# Side-chain substitutions in a minibinder against a phage integrase domain

The surface covered by the binder was formed by helices and adjoining loops, and it was rich in arginine, with leucine and histidine among the charged groups. It belonged to a *Microbacterium* protein containing a phage integrase N-terminal SAM-like domain. All structures and binding outcomes described here came from computational prediction, and none was measured experimentally.

Target sequence: MANPEQQVFDAMMDGWRNQQLSRGLREQTIQNRVATVARFREFADKPPWKWTVADVDEFTREATDRRLALSTLRHHHGAIRGFCDYLTNPLYDWMEICEREFGEIPSQVCLPWNTVAHRLSSRATESAGRSPTTRWSACSTPLTPGLSCS

Starting binder sequence: SKELLRLIRDRLSKELKKFDKKHPKHKKKRSKDPLKEIEKFLEKNADIIGENYYKIYDNVSIGVEDLGGGFTLEEADEIADEVAEEVIEELQ

A model of the two together, with the target as the first chain:
């Protein structure tokens, strides 16, 4: 009998390929991004609804240990981020499907803190309660206020 | 969103001109205006580009690499990083 987790993951990847085509990405770029996400899936050894920030941290640490170029690492994070954006987009119902079938919901695991070379100033990082006067943030969508490295 | 795309386009134009000054052979080899091609891509994807460094970076780097006409991954990364940083600084 086919593994239902694998079946859902395969369908997610197929849908994401189609979404990227609709966005105007070229086939080779789509293939590279799909391959990156497939490698991350193998690295984490669990389906997307179980991925965590720690999985990305470990993936990044392994890449850094191998001295992967920063540009390549940012491309890998961009692919994973794009896939998680697709899975969490309510237009596509993946969160509802995963909750119903597996009791868990995929989330965005490539956050500002774990996918950018750290800078001494965390400019553009959204801060708790908004920093004193300036605001905007390079953090992903509005986050819970006040979190450290979210 | 229309203001965001304008900022992205302006900073991208600046970075592409800077690149062309340093790499005149690359400019000579191109048959298309990379800014126009990338701009079309960004407009098509305007609904997923927000005031977020990563979404600006991701889409600009894809546009430069896919549509810029011979940019390497490292060149697209560098251009997209500078564009995203400058746009976010302007918005703050």
């Amino acid at each position: 009998m086919a593994n239902p987790e694998q079946q859902v993951f395969d369908a997610m990847m197929d849908g994401w390929r189609n979404q990227q085509l609709s966005r105007g990405l070229r086939e080779q770029t789509i293939q590279n991004r799909v391959a990156t996400v497939a490698r991350f899936r193998e690295f984490a050894d669990k389906p997307p609804w179980k991925w965590t920030v720690a999985d990305v941290d470990e993936f990044t640490r392994e890449a850094t240990d191998r001295r992967l170029a920063l540009s390549t690492l940012r491309h890998h994070h961009g692919a994973i981020r794009g896939f998680c954006d697709y899975l969490t987009n309510p237009l596509y119902d993946w969160m509802e499907i995963c909750e119903r079938e597996f009791g868990e919901i995929p989330s965005q695991v490539c956050l500002p803190w774990n996918t950018v070379a750290h800078r001494l100033s965390s400019r553009a990082t959204e801060s708790a309660g908004r920093s004193p006067t300036t605001r905007w943030s390079a953090c992903s969508t509005p986050l819970t206020p006040g979190l450290s490295c979210s | 969103s229309k203001e965001l795309l304008r900022l992205i386009r302006d900073r991208l134009s600046k970075e592409l001109k800077k690149f062309d000054k340093k790499h005149p052979k690359h400019k000579k080899k191109r048959s298309k205006d990379p800014l126009k091609e990338i701009e079309k891509f960004l407009e098509k994807n305007a609904d997923i580009i927000g005031e977020n460094y990563y979404k600006i970076y991701d889409n600009v780097s894809i546009g430069v690499e896919d549509l810029g006409g011979g940019f390497t991954l490292e060149e697209a990364d560098e251009i997209a990083d500078e564009v995203a940083e400058e746009v976010i600084e302007e918005l703050q």

The 92-residue binder met the target through its third, fourth and fifth helices. Every substitution was made in the binder, and each variant was compared with the baseline, the best design up to that point.

## 1. Glu85Asp

Glu85, in helix 5, formed a salt bridge with target Arg123. The variant matched the baseline in predicted affinity and was not kept. The shorter aspartate lost the bridge and only grazed target His118 and Leu120, suggesting that the ion pair contributed little.

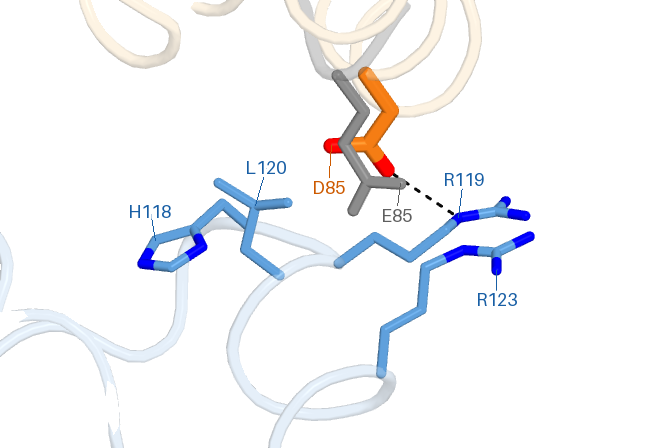
Glu85Asp near target His118, Arg119, Leu120 and Arg123, with the old side chain gray, the new one orange and target residues blue. Dashes in these pictures mark polar contacts in a single prediction; some don't hold up in repeat predictions, and the text doesn't count them.

## 2. Asp66Glu

Asp66, in helix 4, lay against target Arg26 and Thr29 and hydrogen-bonded to both. The computed result was a neutral change, and the baseline stood. Glutamate preserved these contacts as the binder repositioned, so the site appeared to accommodate either acid.

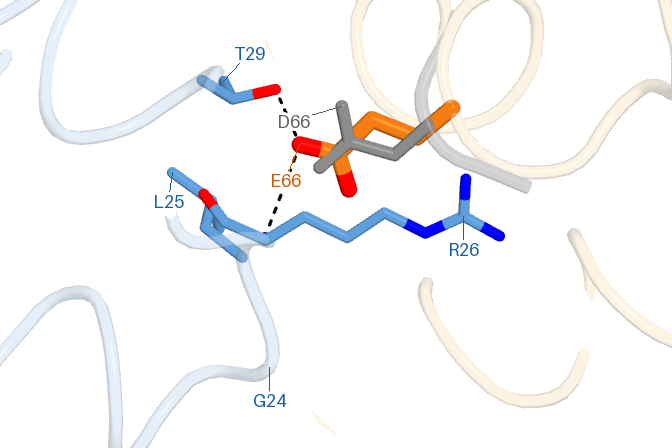
Asp66Glu beside target Leu25, Arg26 and Thr29.

## 3. Ile62Gly

Ile62, in helix 4, rested on target Leu25. The prediction placed the variant far below the baseline. Glycine hardly reached the leucine, and the binder moved. Removing the side chain probably sacrificed hydrophobic packing, and glycine may also have loosened the helix.

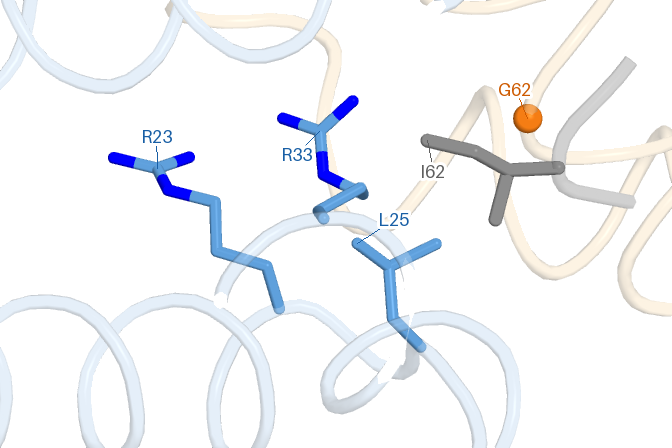
Ile62Gly with target Arg23, Leu25 and Arg33.

## 4. Glu85Met

This substitution removed the charge through which Glu85 paired with target Arg123. Here predicted binding held steady, and the baseline was retained. The binder shifted and methionine found no lasting partner, a second indication that the bridge was dispensable.

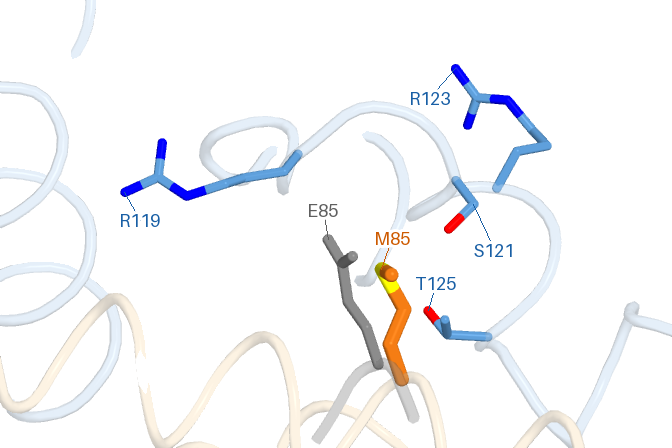
Glu85Met near target Arg119, Ser121, Arg123 and Thr125.

## 5. Leu91Ile

Leu91, at the end of helix 5, had no persistent contact with the target. Modelled affinity was similar to that of the baseline, which remained in place. Although the binder moved, isoleucine also stayed off the interface, which probably explained the indifference.

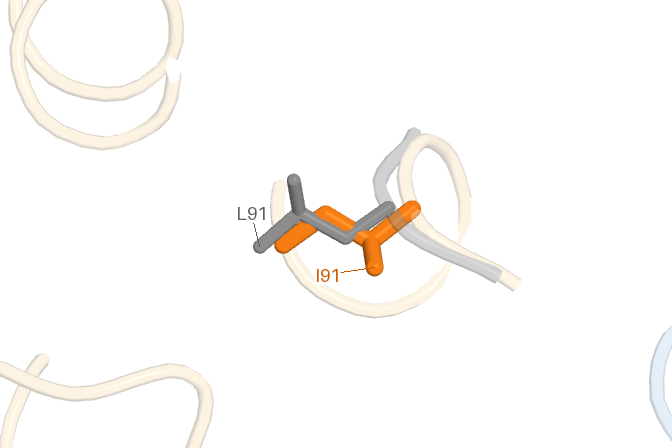
Leu91Ile, with no target residue close enough to draw.

## 6. Ser61Leu

Ser61, in helix 4, did not consistently reach the target. Predicted affinity increased, and the variant became the baseline. Leucine only brushed target His75, but the binder settled differently: its Leu73 met target Thr72, and its Asp81 hydrogen-bonded to target His118. The benefit may have come from this reseating, or from leucine's greater helix propensity.

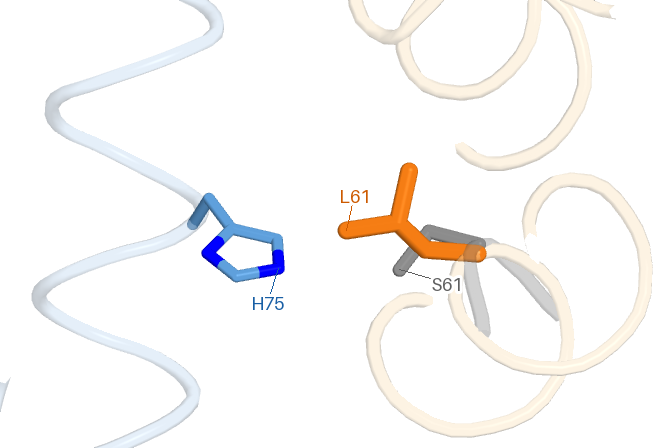
Ser61Leu beside target His75.

## 7. Asn45Arg + Ile48Val + Glu89Asp

In helix 3, Asn45 hydrogen-bonded to the backbone and side chain of target Arg23, and Ile48 leaned on the same residue. Glu89, in helix 5, lay clear of the target. The combination was a large predicted setback and was discarded.

In the shifted complex, Arg45 lay against target Leu25, while Val48 and Asp89 held no contacts. Binder Lys44 also lost its hold on target Ser22 and Arg23. Disruption around Arg23 was the likely cause, although no single substitution could be blamed.

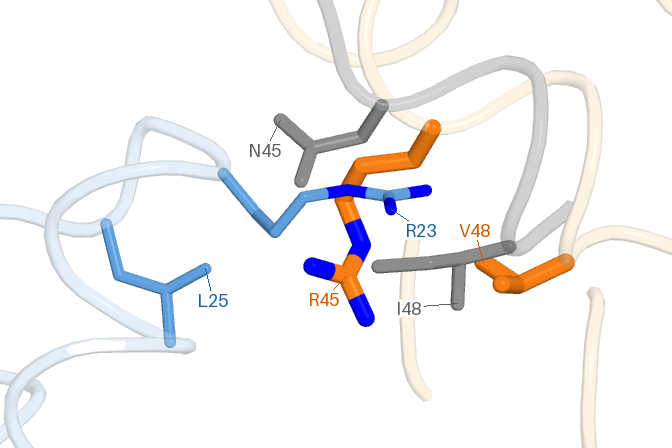
Asn45Arg + Ile48Val with target Arg23 and Leu25.

## 8. Lys55His

Lys55, in helix 4, formed a salt bridge with target Asp85. The calculation put the variant level with the baseline, so lysine stayed. The binder shifted and histidine scarcely met the aspartate, implying that this bridge also mattered little.

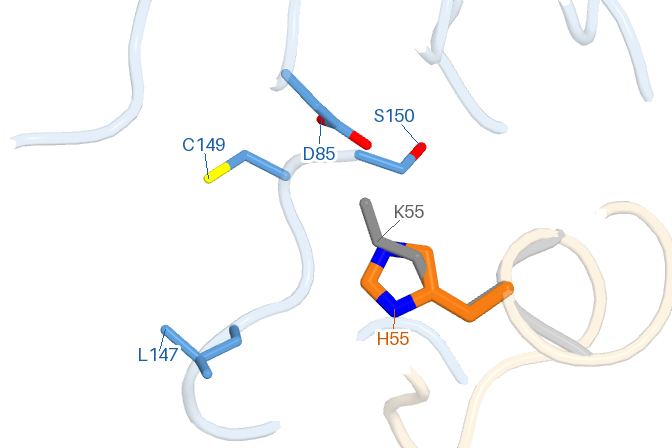
Lys55His near target Asp85, Leu147, Cys149 and Ser150, with the old binder laid onto the new pose.

## 9. Lys44Glu

Lys44, in helix 3, hydrogen-bonded to the backbone of target Ser22 and lay along target Arg23. Here the substitution lowered predicted binding and was dropped. Glutamate kept neither contact. Despite the nearby arginine, an acid seemed a poor replacement, perhaps because it could not donate a hydrogen bond to a backbone carbonyl.

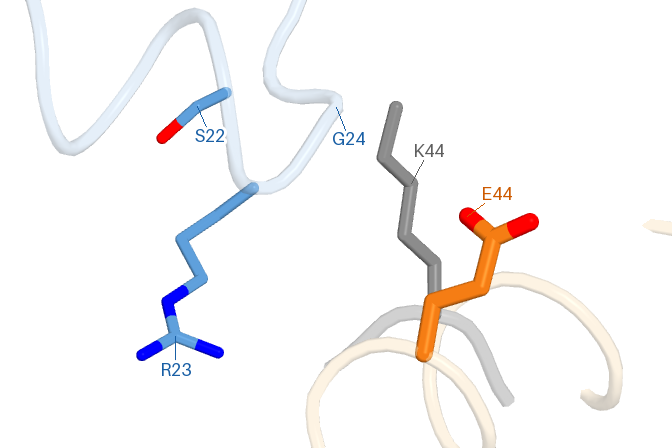
Lys44Glu beside target Ser22, Arg23 and Gly24.

## 10. Lys44Ile

The same lysine, adjoining target Ser22 and Arg23, was replaced by a branched hydrocarbon. Expected affinity was far lower than the baseline's. The binder could not be placed reliably, so no new contacts could be assigned. Both replacements lacked lysine's reach and amino group, either of which may have mattered.

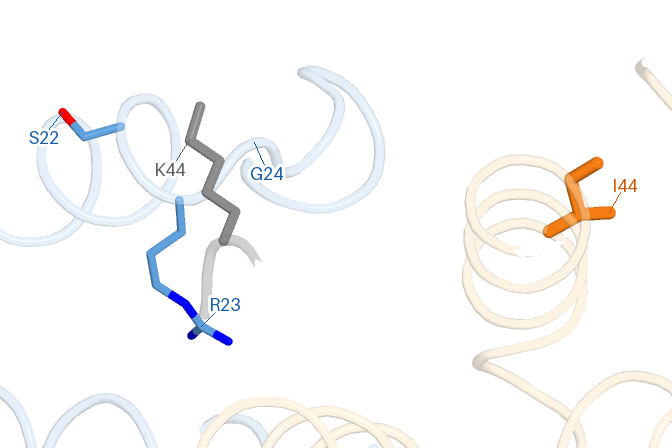
Lys44Ile laid onto the earlier design's pose, with target Ser22, Arg23 and Gly24.

## 11. Ile62Tyr

The isoleucine resting on target Leu25 was exchanged for an aromatic residue. Predicted affinity decreased sharply relative to the baseline. Tyrosine still touched Leu25 and added a hydrogen bond to target Arg33, but the binder was displaced. Together with the glycine result, this suggested a space suited to a medium-sized hydrophobic side chain.

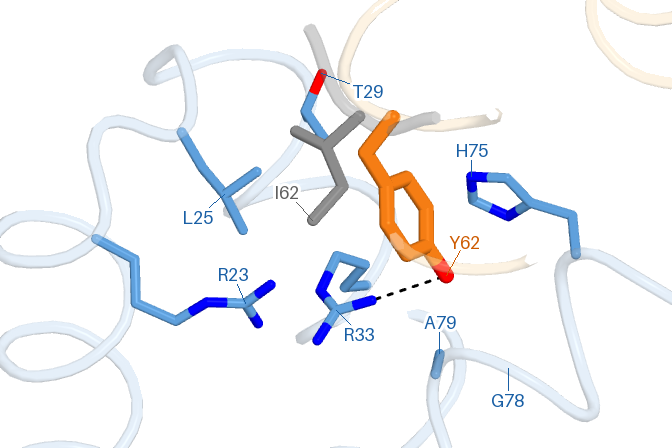
Ile62Tyr among target Arg23, Leu25, Thr29, Arg33 and His75.

## 12. Glu74Lys

Glu74, in helix 5, lightly touched target Ser71. The modelled change was neutral and was not carried forward. Lysine made the same marginal contact, so charge appeared unimportant at this position.

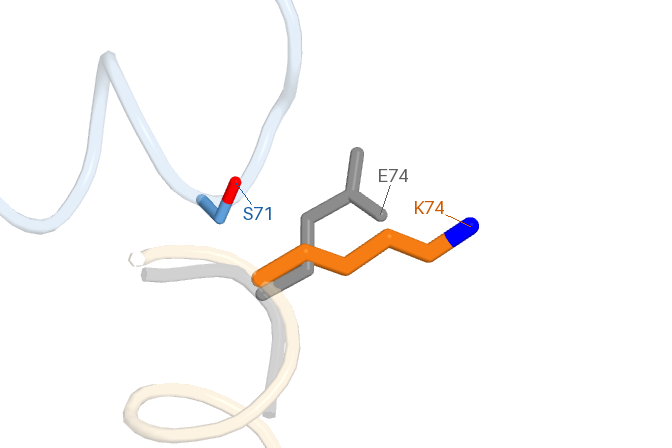
Glu74Lys near target Ser71.

## 13. Arg11Lys + Ile48Phe + Glu89Arg

Ile48 leaned on target Arg23, whereas Arg11, in helix 1, and Glu89 had no regular partners on the target. The prediction ranked the variant above the baseline, and all three substitutions were adopted.

Phe48 spanned target Gln19 and Arg23, while Lys11 and Arg89 remained off the interface. An aromatic ring offers a broad face to such long polar side chains, making Phe48 a plausible contributor, but it was never tested alone.

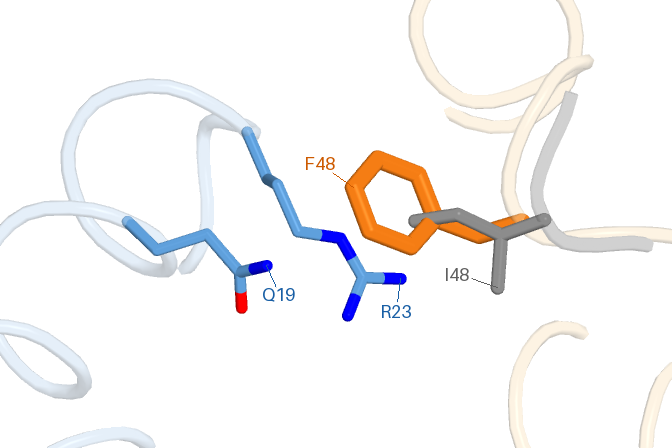
Ile48Phe with target Gln19 and Arg23.

## 14. Ser13Ala

Ser13, in helix 1, sat away from the interface. Here computed binding was essentially unchanged, and serine was retained. Alanine likewise made no contact, consistent with the lack of effect.

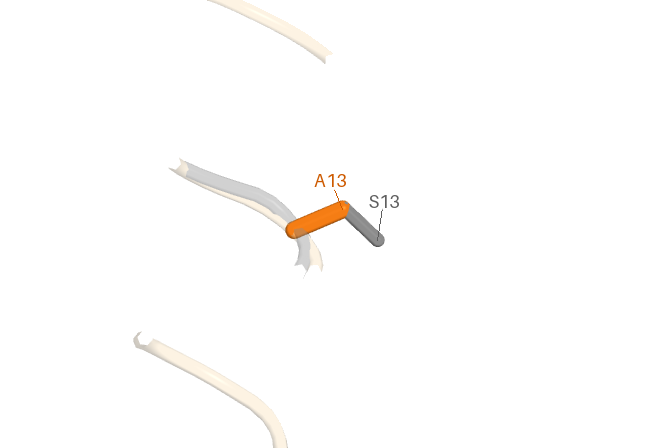
Ser13Ala, with the old binder laid onto the new pose and no target residue close enough to draw.

## 15. Leu61Glu

Leu61 made glancing contact with target His75. Predicted affinity was similar to the baseline's, and leucine was kept. Glutamate grazed the same histidine, which also gained a hydrogen bond from binder Glu65. Hydrophobicity was therefore unlikely to explain the earlier gain at position 61, since leucine and glutamate instead share greater length and helix propensity than serine.

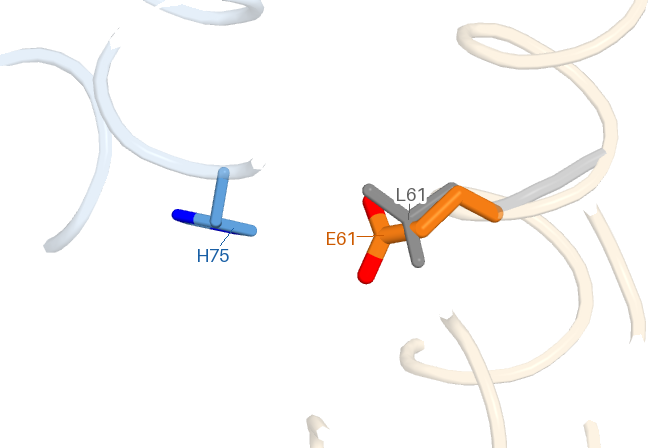
Leu61Glu beside target His75, with the old binder laid onto the new pose.

## 16. Asp77Glu

Asp77, in helix 5, touched target Ser71 and formed a salt bridge with target Arg74. The variant matched the baseline in modelled affinity and was set aside. Glutamate maintained both interactions and lay along Arg74, while binder Tyr57 lost contact with that arginine. Either acid seemed adequate.

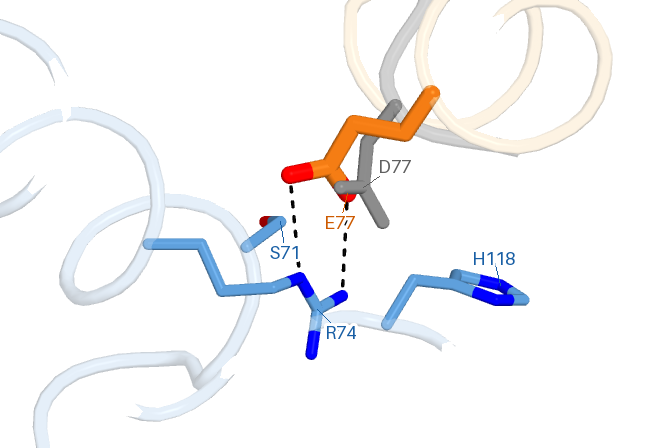
Asp77Glu with target Ser71, Arg74 and His118.

## 17. Phe48Gln + Ile62Asp + Leu73Glu

Phe48 covered target Gln19 and Arg23, Ile62 rested on target Leu25, and Leu73, in helix 5, contacted target Ser71, Thr72 and His75. The combination was a major predicted setback and was rejected.

In the repositioned binder, Gln48 hydrogen-bonded to target Arg23, Asp62 formed salt bridges with target Arg23 and Arg33, and Glu73 hydrogen-bonded to target Thr72. These bonds probably failed to repay the lost hydrophobic packing and the cost of stripping water from charged groups. The individual effects could not be separated.

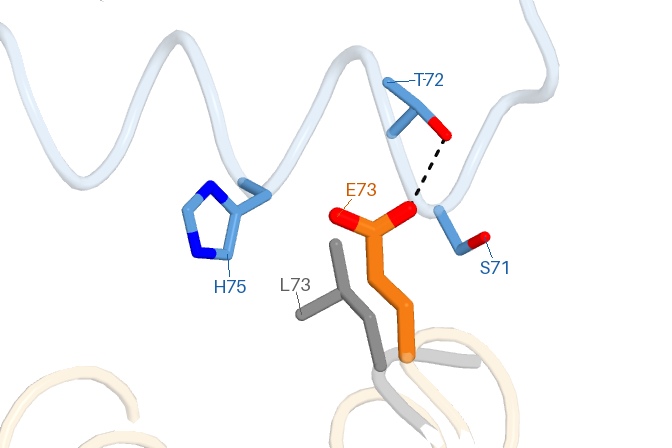
Leu73Glu with target Ser71, Thr72 and His75, with the old binder laid onto the new pose.

## 18. Glu75Asp

Glu75, in helix 5, had no stable contact with the target. The calculation placed the variant above the baseline, and it was adopted. Aspartate made no contact either, but binder Ile62 reached target Arg33, and binder Glu65 hydrogen-bonded to target Asn32 and took over from binder Asp66 in packing against target Thr29. The contacts did not explain how the substitution brought this about.

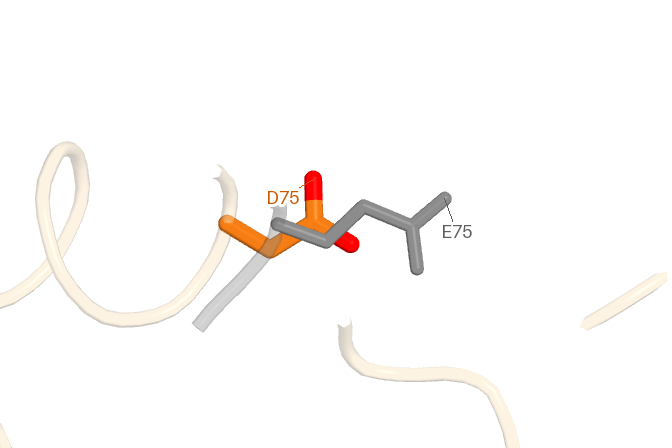
Glu75Asp, with no target residue close enough to draw.

## The resulting design and the target's preferences

The best design carried Arg11Lys + Ile48Phe + Ser61Leu + Glu75Asp + Glu89Arg. Its predicted binding was far better than that of the starting design, and its interface was modelled with confidence.

Final binder sequence: SKELLRLIRDKLSKELKKFDKKHPKHKKKRSKDPLKEIEKFLEKNADFIGENYYKIYDNVLIGVEDLGGGFTLEDADEIADEVAEEVIRELQ

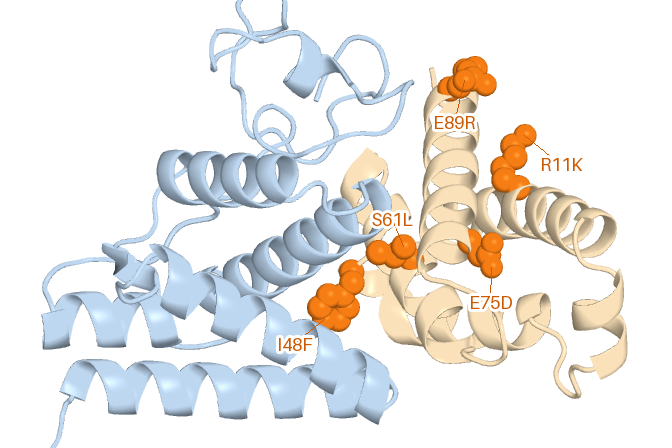
The final complex, with the target pale blue, the binder pale orange and side chains that differ from the start shown as orange spheres.

The predictions favored a close fit around target Arg23 and Leu25. Binder position 62 suited a medium-sized hydrophobic residue, and position 44 suited lysine. Asn45 supplied hydrogen bonds to Arg23 and Phe48 an aromatic face, although both were varied only in combinations.

Near target His75, leucine or glutamate served at binder position 61, with Leu73 providing further packing. Either acid served at position 66, facing target Arg26 and Thr29, and at position 77, facing target Arg74. Binder Phe41 against target Leu25, and binder Tyr54 and Asp58 against target Arg81, persisted but went untested. The salt bridges at binder positions 55 and 85 appeared optional.

The predictions disfavored glycine or tyrosine at position 62, glutamate or isoleucine at position 44, and the combined changes that stripped contacts from target Arg23. Despite this surface's many arginines, they also disfavored trading the hydrophobic residues at binder positions 48, 62 and 73 together for polar and acidic ones.